Client: The target is a DUF952 domain-containing protein from a Bacillota bacterium: MIYHITMPEIYEPMKEAGEYKIPTMEWEGFIHCLKRNQLLKVANGNYRDAKKIILLCIDETKVTSKVVEEDLYGMGETFVHVYGPINKEAVIRAVEWKPGKEGFTLPAGV

The starting binder is a nanobody, numbered sequentially rather than by an antibody scheme: QVQLVESGGGLVQAGGSLRLSCAASGSVSSRATRGWYRQAPGKQRELVAAINARGKLHYADSVKGRFTLSRDNAKNTVYLQMNSLKPEDTAVYYCNVGLFGDYWGQGTQVTVSS

Here is the predicted structure of the unmutated complex.
């Protein structure tokens, strides 16, 4: 299972499209995905002021685009990159994820 | 360890200019995607400008035509030239690597007086 954090305004148009293709994929060349153990630090580090984010839970074995775990930028940490759109069948759940008063905590079942 | 060091902030009158610098540690690839964000009090941190590995640029609509991002690969440094500054540009400016993780500098204050 790999994960992608996005905003509601980006996700809503894409859920009807049959595949998930975000604006940063065209600009960056891939969709940035996370391992489960990276979720809290990224959500609390990068989205701490957001009222709501969307967590896509993705079965990497069903993704038709190339999936690579790499440290592309020499950061000392690997991330999962999907080089192309994510087909709808690979998205197992889309979770509305809201922070509590102390920040984000993992949603039920994640 | 990834280290990002911002500099060049300060106090400036409206209409003035500042140039921000962000130096990255040598372990960070010189081709890494680099970005500038800003956060004003009570607001969310917003992306201001970014440059990818292929040199493609992005600017927020609020800064297009006024801000210019450039990269010096030899120094592993990106610059944000900020011209025609307005009071609403007042914020802490942060640089970032990759646009996705928690790799941030400490920030540099920019204050634009009317």
């Amino acid at each position: 299972m790999i994960y992608h954090i996005t905003m509601p305004e980006i996700y809503e148009p894409m859920k009807e499209a049959g595949e998930y293709k975000i604006p940063t994929m065209e600009w960056e060349g891939f969709i940035h995905c996370l391992k489960r153990n990276q979720l809290l630090k990224v959500a609390n580090g990068n989205y701490r002021d957001a009222k709501k984010i969307i967590l896509l839970c993705i079965d990497e074995t069903k993704v038709t685009s190339k999936v690579v775990e790499e440290d592309l930028y020499g950061m000392g940490e690997t991330f999962v990159h999907v080089y192309g759109p994510i087909n709808k069948e690979a998205v197992i759940r889309a979770v509305e994820w809201k922070p509590g008063k102390e920040g984000f905590t993992l949603p039920a079942g994640v | 360890q990834v280290q990002l060091v911002e500099s060049g902030g300060g106090l400036v009158q409206a209409g003035g200019s500042l140039r921000l610098s962000c130096a990255a540690s040598g372990s960070v690839s010189s081709r890494a995607t680099r970005g500038w964000y800003r956060q004003a009090p009570g607001k969310q941190r917003e992306l201001v400008a970014a440059i990818n590995a292929r040199g493609k640029l992005h600017y927020a609509d609020s800064v297009k035509g006024r801000f210019t991002l450039s990269r010096d690969n030899a120094k592993n440094t990106v610059y944000l030239q900020m011209n025609s500054l307005k009071p609403e540009d007042t914020a802490v400016y942060y640089c970032n690597v990759g646009l996705f993780g928690d790799y941030w500098g400490q920030g540099t204050q920019v204050t634009v007086s009317s």

Where does it sit?

Consultant: Its CDR2 gathers around target Trp27, on a helix. CDR1 meets the target loop bearing Tyr73 and Met75, while CDR3 reaches target His32, Asn46, Glu77 and Phe79. All structures and binding outcomes here are computed, not measured. Each trial alters the binder and is compared with the parent sequence, the best so far.

Client: Lys56 in CDR2 rests against target Trp27. Would K56S make a stronger or weaker binder?

Consultant: Neither; predicted binding is comparable, so the parent sequence stays. Serine keeps the contact and adds a hydrogen bond to Trp27, suggesting lysine's length and charge are dispensable.

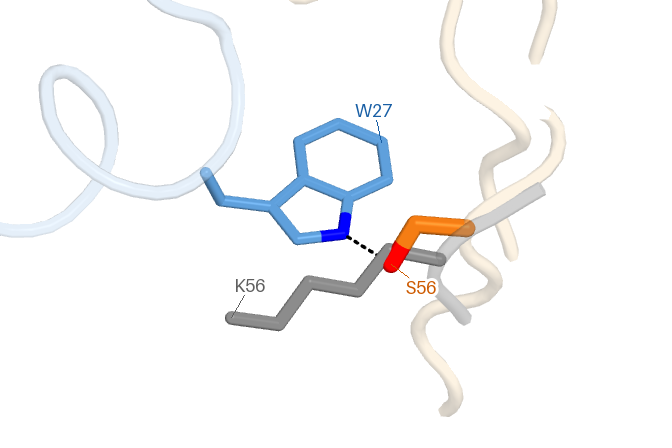
K56S beside target Trp27, with the old side chain gray, the new one orange and target residues blue. Each close-up shows one of several predicted models, with close polar atoms joined by dashes; some don't hold up in repeat predictions, and the text doesn't count them.

Client: Ser29 in CDR1 lies against target Tyr73, their backbones hydrogen-bonded. Say what S29G does to the interaction.

Consultant: It loosens the modelled interaction and is dropped. No reliable binding arrangement emerges. Glycine can still make backbone bonds, but its flexibility may unsettle the loop.

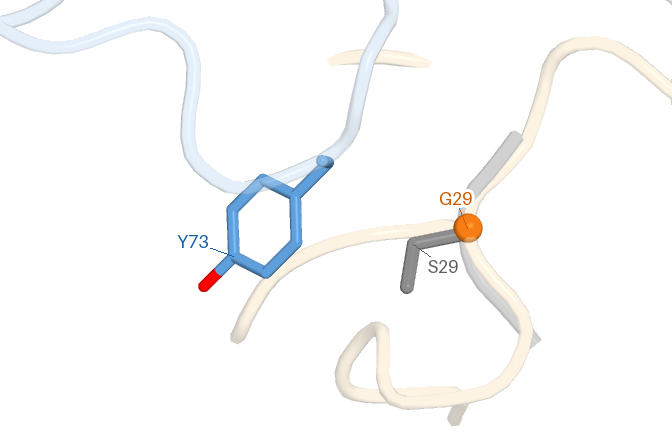
S29G and target Tyr73.

Client: Val28 in CDR1 and Val97 in CDR3 both touch target Met75. How's binding affected by V28Q/V97D?

Consultant: Negatively, in the prediction, with the binder's placement uncertain, so neither is kept. Polar groups probably suit the greasy methionine poorly, though either substitution could be responsible.

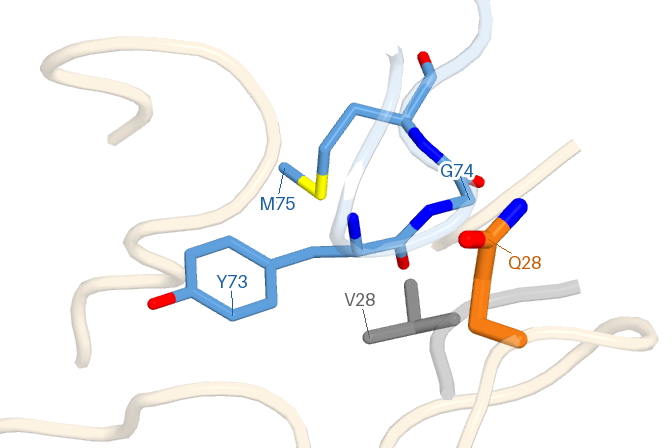
V28Q overlaid on the earlier design's pose, with target Tyr73, Gly74 and Met75.

Client: Gly101 in CDR3 only grazes target Val42 and Asn46. What is the expected affinity change for G101T?

Consultant: A large predicted increase, making this the parent sequence. Thr101 hydrogen-bonds through its backbone to target Asn46 and nestles against Met75 and Phe79, while binder Asp102 gains contact with target Val42. Threonine probably fills empty hydrophobic space and steadies the loop.

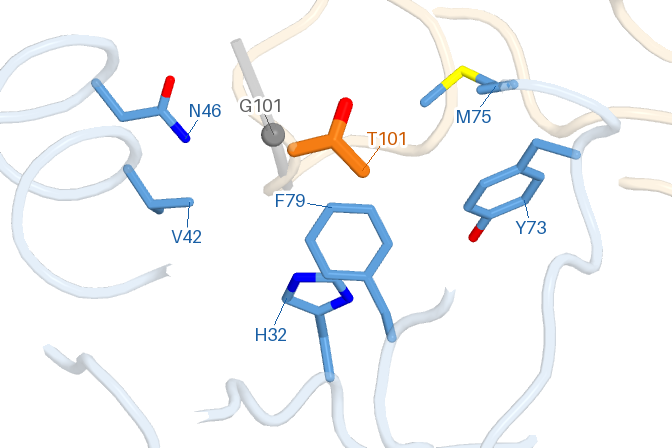
G101T among target His32, Val42, Asn46, Tyr73, Met75 and Phe79.

Client: Leu57 in CDR2 hardly reaches target Trp27. Could you help me understand the effect of L57I on recognition?

Consultant: Predicted recognition suffers, so leucine stays. Isoleucine is equally peripheral, but binder Val97 and Thr101 lose target Met75, and binder Gln44 stops leaning on target Asp49. The local contacts don't explain those distant losses.

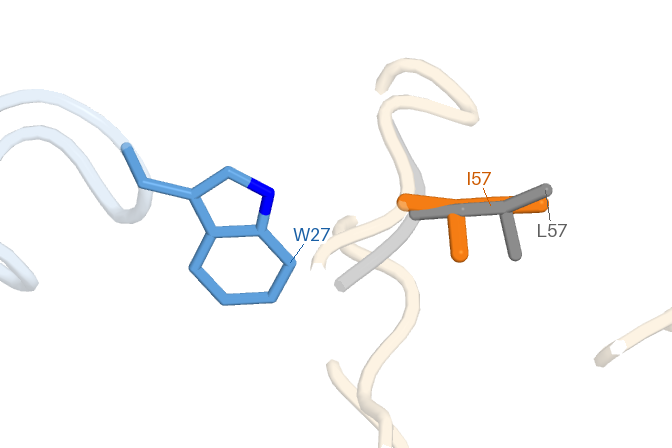
L57I near target Trp27.

Client: In CDR1, Ser27 skims target Tyr73 and Gly74. Thr33 touches target Trp27, Glu28 and Tyr73, hydrogen-bonding to Glu28. Is S27T/T33A stronger or weaker?

Consultant: Much weaker, as modelled, and discarded. Thr27 remains marginal, while Ala33 loses the hydrogen bond and most contact. Binder Arg54 and His58 also release target Trp27. Losing threonine's hydroxyl and bulk at 33 is the likelier cause, though it isn't isolated.

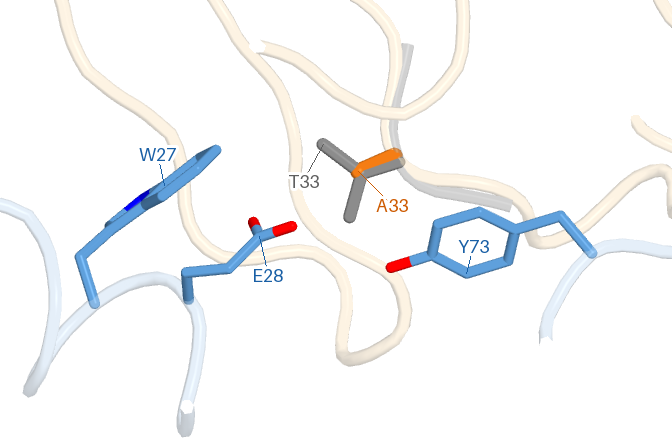
T33A with target Trp27, Glu28 and Tyr73.

Client: Ile51 in CDR2 has only glancing contact with target Trp27. What does I51V do to the interaction?

Consultant: Nothing notable; the predicted interaction holds, and the parent sequence stands. Valine is just as remote, so the missing carbon probably contributes little.

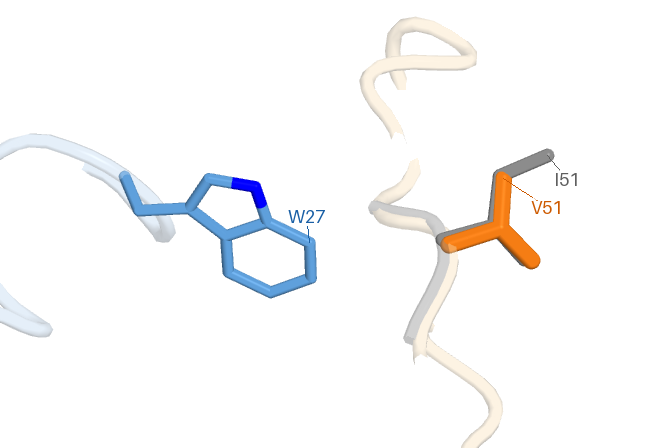
I51V near target Trp27.

Client: Asn52 in CDR2 rests on target Trp27 and hydrogen-bonds to its backbone. Phe100 in CDR3 meets target Thr24 and His32, with a backbone bond to Asn46. How does binding respond to N52E/F100T?

Consultant: Very negatively, by prediction, so both are dropped. The binder sits differently: Glu52 touches target Trp27 without the hydrogen bond, and Thr100 bonds through its backbone to target His32 and touches Phe79. Losing either the amide or the aromatic ring could explain the shift.

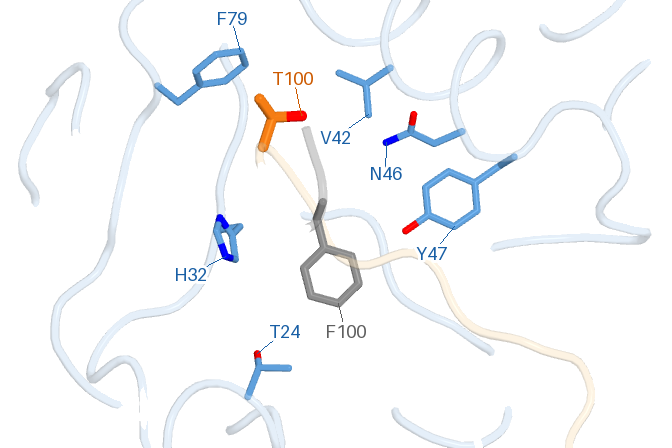
F100T with target Thr24, His32, Val42, Asn46, Tyr47 and Phe79.

Client: With Phe100 still against target Thr24 and His32, what affinity change is expected from F100K alone?

Consultant: A large predicted decrease, with no dependable pose, so phenylalanine stays. This spot seems to favor a broad hydrophobic ring over a flexible, charged chain.

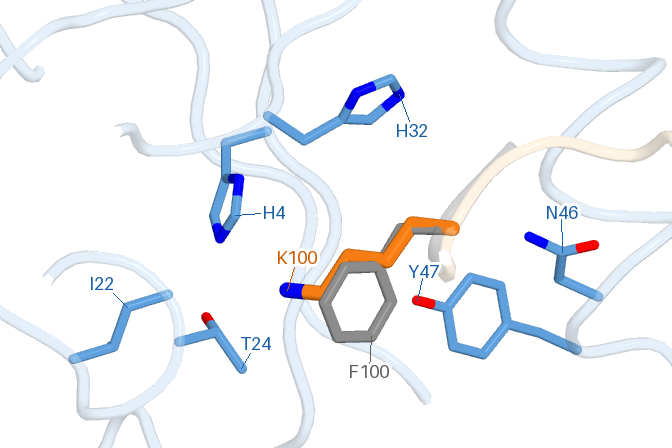
F100K overlaid on the earlier design's pose, with target His4, Ile22, Thr24, His32, Asn46 and Tyr47.

Client: His58 in CDR2 leans on target Trp27. Asp102 in CDR3 touches target Val42 and forms a salt bridge with Lys41, but lies near the like-charged Glu77. I wonder how H58N/D102S affects recognition.

Consultant: Recognition suffers in the model, and the pair is set aside. Asn58 still meets target Trp27, while Ser102 merely brushes target Lys41, Val42, Gly45 and Asn46. A smaller surface at 58 or lost contacts at 102 might matter; the effects can't be separated.

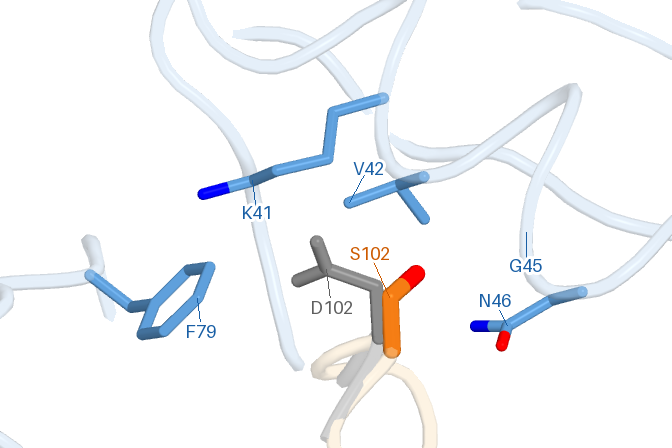
D102S with target Lys41, Val42, Gly45, Asn46 and Phe79.

Client: Leu57 scarcely meets target Trp27, whereas Leu99 in CDR3 presses against it. Would you call L57F/L99S stronger or weaker?

Consultant: Far weaker in predicted binding, so neither carries forward. Phe57 stays peripheral, Ser99 trades target Trp27 for Glu28, and binder Thr101 loses target Met75. Uncovering the tryptophan is plausibly costly, but replacing Leu57 hurt on its own earlier.

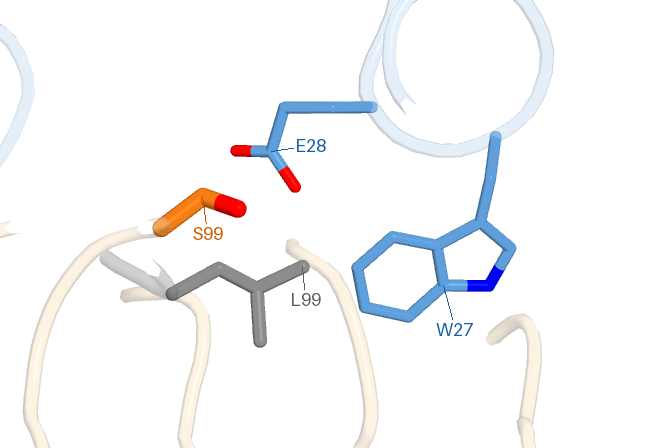
L99S with target Trp27 and Glu28.

Client: Asp102 still pairs with target Lys41, beside Val42 and Glu77. Say what D102F does to the interaction.

Consultant: It loosens the computed interaction and isn't kept. The ring touches target Lys41, Val42, Glu77 and Phe79, but the salt bridge is gone. A bulky hydrophobe may sit poorly between charged residues, despite its wider reach.

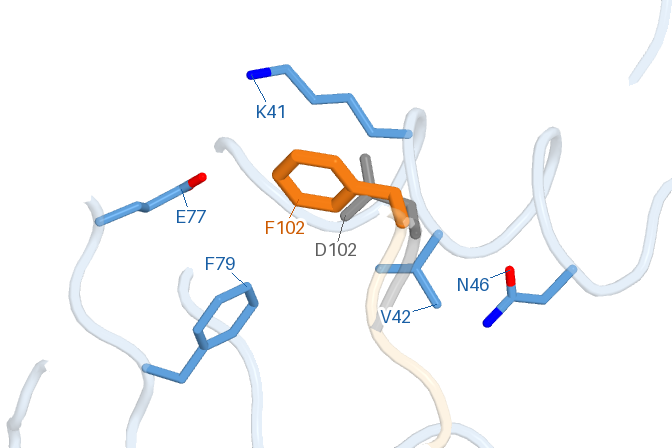
D102F with target Lys41, Val42, Asn46, Glu77 and Phe79.

Client: Val97 touches target Tyr73 and Met75, and Phe100 touches target Thr24 and His32. How's binding affected by V97Q/F100K?

Consultant: Predicted binding falls sharply, no convincing pose appears, and the parent sequence stays. F100K did that alone, so this says little about glutamine at 97.

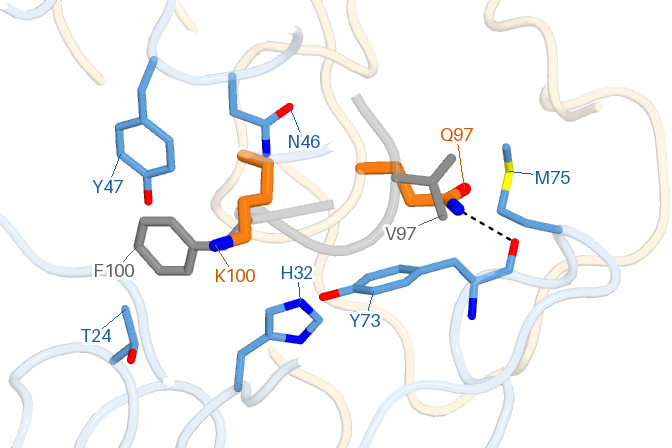
V97Q/F100K with target Thr24, His32, Asn46, Tyr47, Tyr73 and Met75.

Client: In CDR2, Ala53 has no consistent target contact, and His58 lies on target Trp27. What is the expected affinity change for A53I/H58L?

Consultant: A predicted increase, and both join the parent sequence. Ile53 reaches target Leu72, Leu58 keeps contact with target Trp27, and binder Arg54 gains a hydrogen bond to target Glu28's backbone. Both new side chains offer hydrophobic surface to hydrophobic partners, so either may be helping.

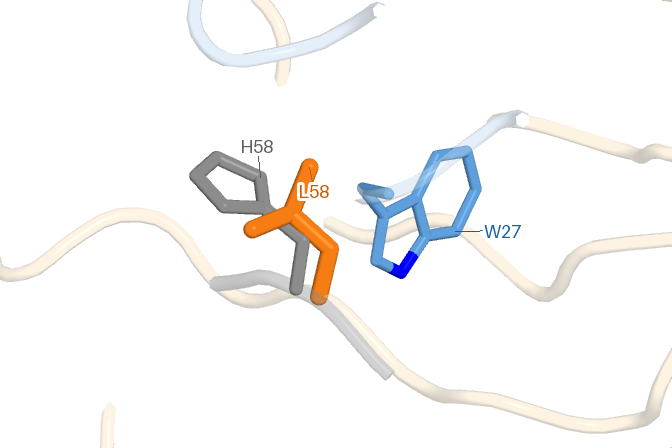
H58L beside target Trp27.

Client: Val28 now just skirts target Tyr73 and Gly74, while Asn52 retains its bond to target Trp27's backbone. Help me understand the effect of V28L/N52P on recognition.

Consultant: Modelled recognition suffers badly, so both are dropped. Leu28 gains target Tyr73, and some new contacts form elsewhere. But Pro52 touches target Trp27 without hydrogen-bonding, and binder Thr33, Ala50 and Leu57 lose their hold on that residue. Proline may distort CDR2, although Leu28 could share the blame.

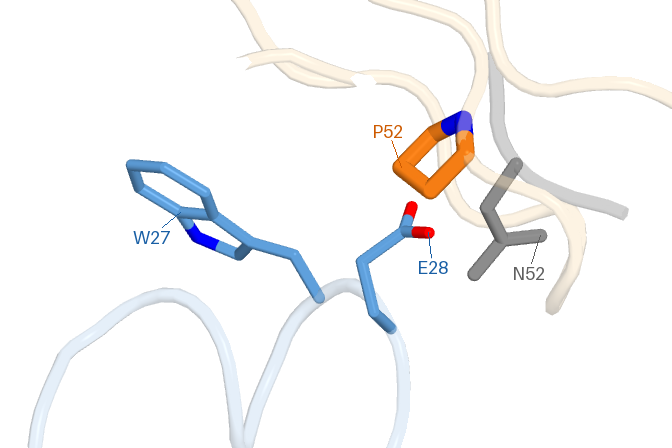
N52P with target Trp27 and Glu28.

Client: Ser27 lies at the fringe of target Tyr73 and Gly74, and Asp102 bridges to target Lys41 near Glu77. Would S27Y/D102G be stronger or weaker?

Consultant: Stronger, by prediction, and it becomes the parent sequence. Tyr27 only grazes target Gly74 and Met75, and Gly102 hardly meets target Lys41 and Val42. Binder Val28 regains target Met75, and the backbone bond to target Asn46 passes from binder Phe100 to Leu99. The salt bridge thus looks dispensable. Glycine may let CDR3 settle in a way serine and phenylalanine don't, but Tyr27 could equally be responsible.

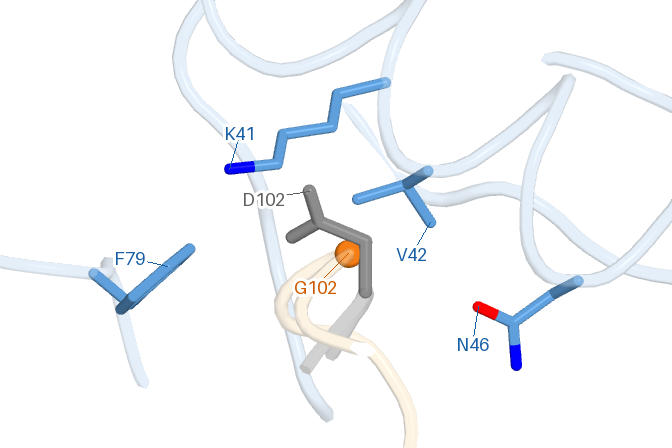
D102G with target Lys41, Val42, Asn46 and Phe79.

Client: Gly98 in CDR3 lightly brushes target Glu28 and Tyr73. What does G98P do to the interaction?

Consultant: It greatly loosens the predicted interaction, leaving no trustworthy pose, so glycine stays. Proline's rigid ring probably prevents a backbone shape that CDR3 needs.

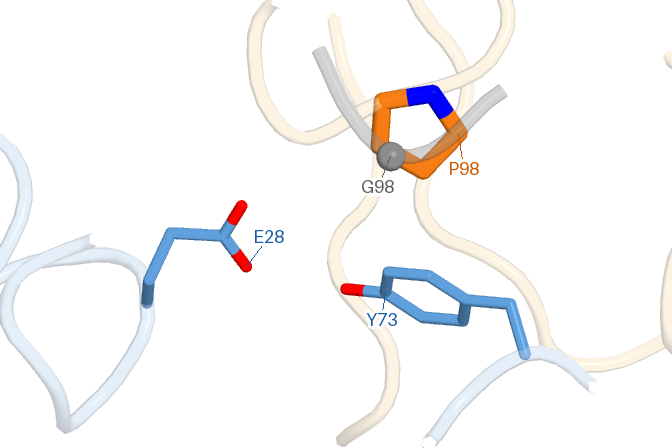
G98P with target Glu28 and Tyr73.

Client: Which design is best overall?

Consultant: The one carrying S27Y/A53I/H58L/G101T/D102G, with a confidently modelled interface and far better predicted binding than the start: QVQLVESGGGLVQAGGSLRLSCAASGYVSSRATRGWYRQAPGKQRELVAAINIRGKLLYADSVKGRFTLSRDNAKNTVYLQMNSLKPEDTAVYYCNVGLFTGYWGQGTQVTVSS

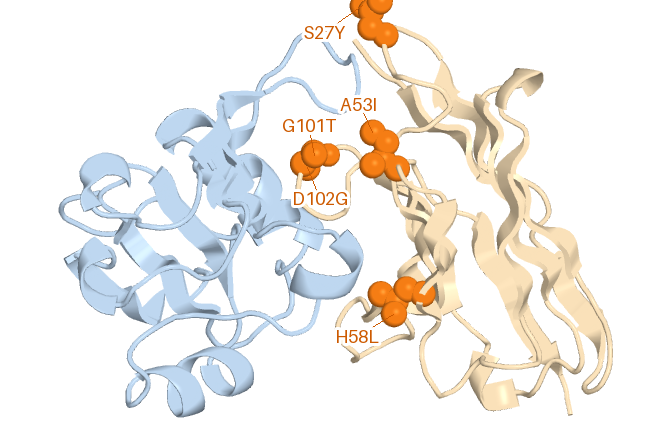
The final complex, with the target pale blue, the binder pale orange and side chains that differ from the start as orange spheres.

Client: So what does this target want from a binder?

Consultant: The predictions favor hydrophobic cover with well-placed hydrogen bonds. Target Trp27 is surrounded by binder Ala50, Leu58 and Leu99, with Asn52's amide bonding to its backbone. The target's Leu72, Tyr73 and Met75 loop takes binder Ile53, Ser29, Thr33, Val28 and Val97, mostly compact or aliphatic side chains. In CDR3, the clearest preferences are aromatic Phe100 against target His32 and Asn46, and small, branched Thr101 against target Tyr73 and Phe79.

Binder positions 51 and 56 tolerate the smaller residues tried, while Leu57 is best left alone. The predictions disfavor glycine at 29, proline at 98, lysine at 100 and phenylalanine at 102. On evidence from paired substitutions only, they also discourage polar residues facing target Met75, shrinking binder Thr33 or Leu99, and replacing binder Asn52.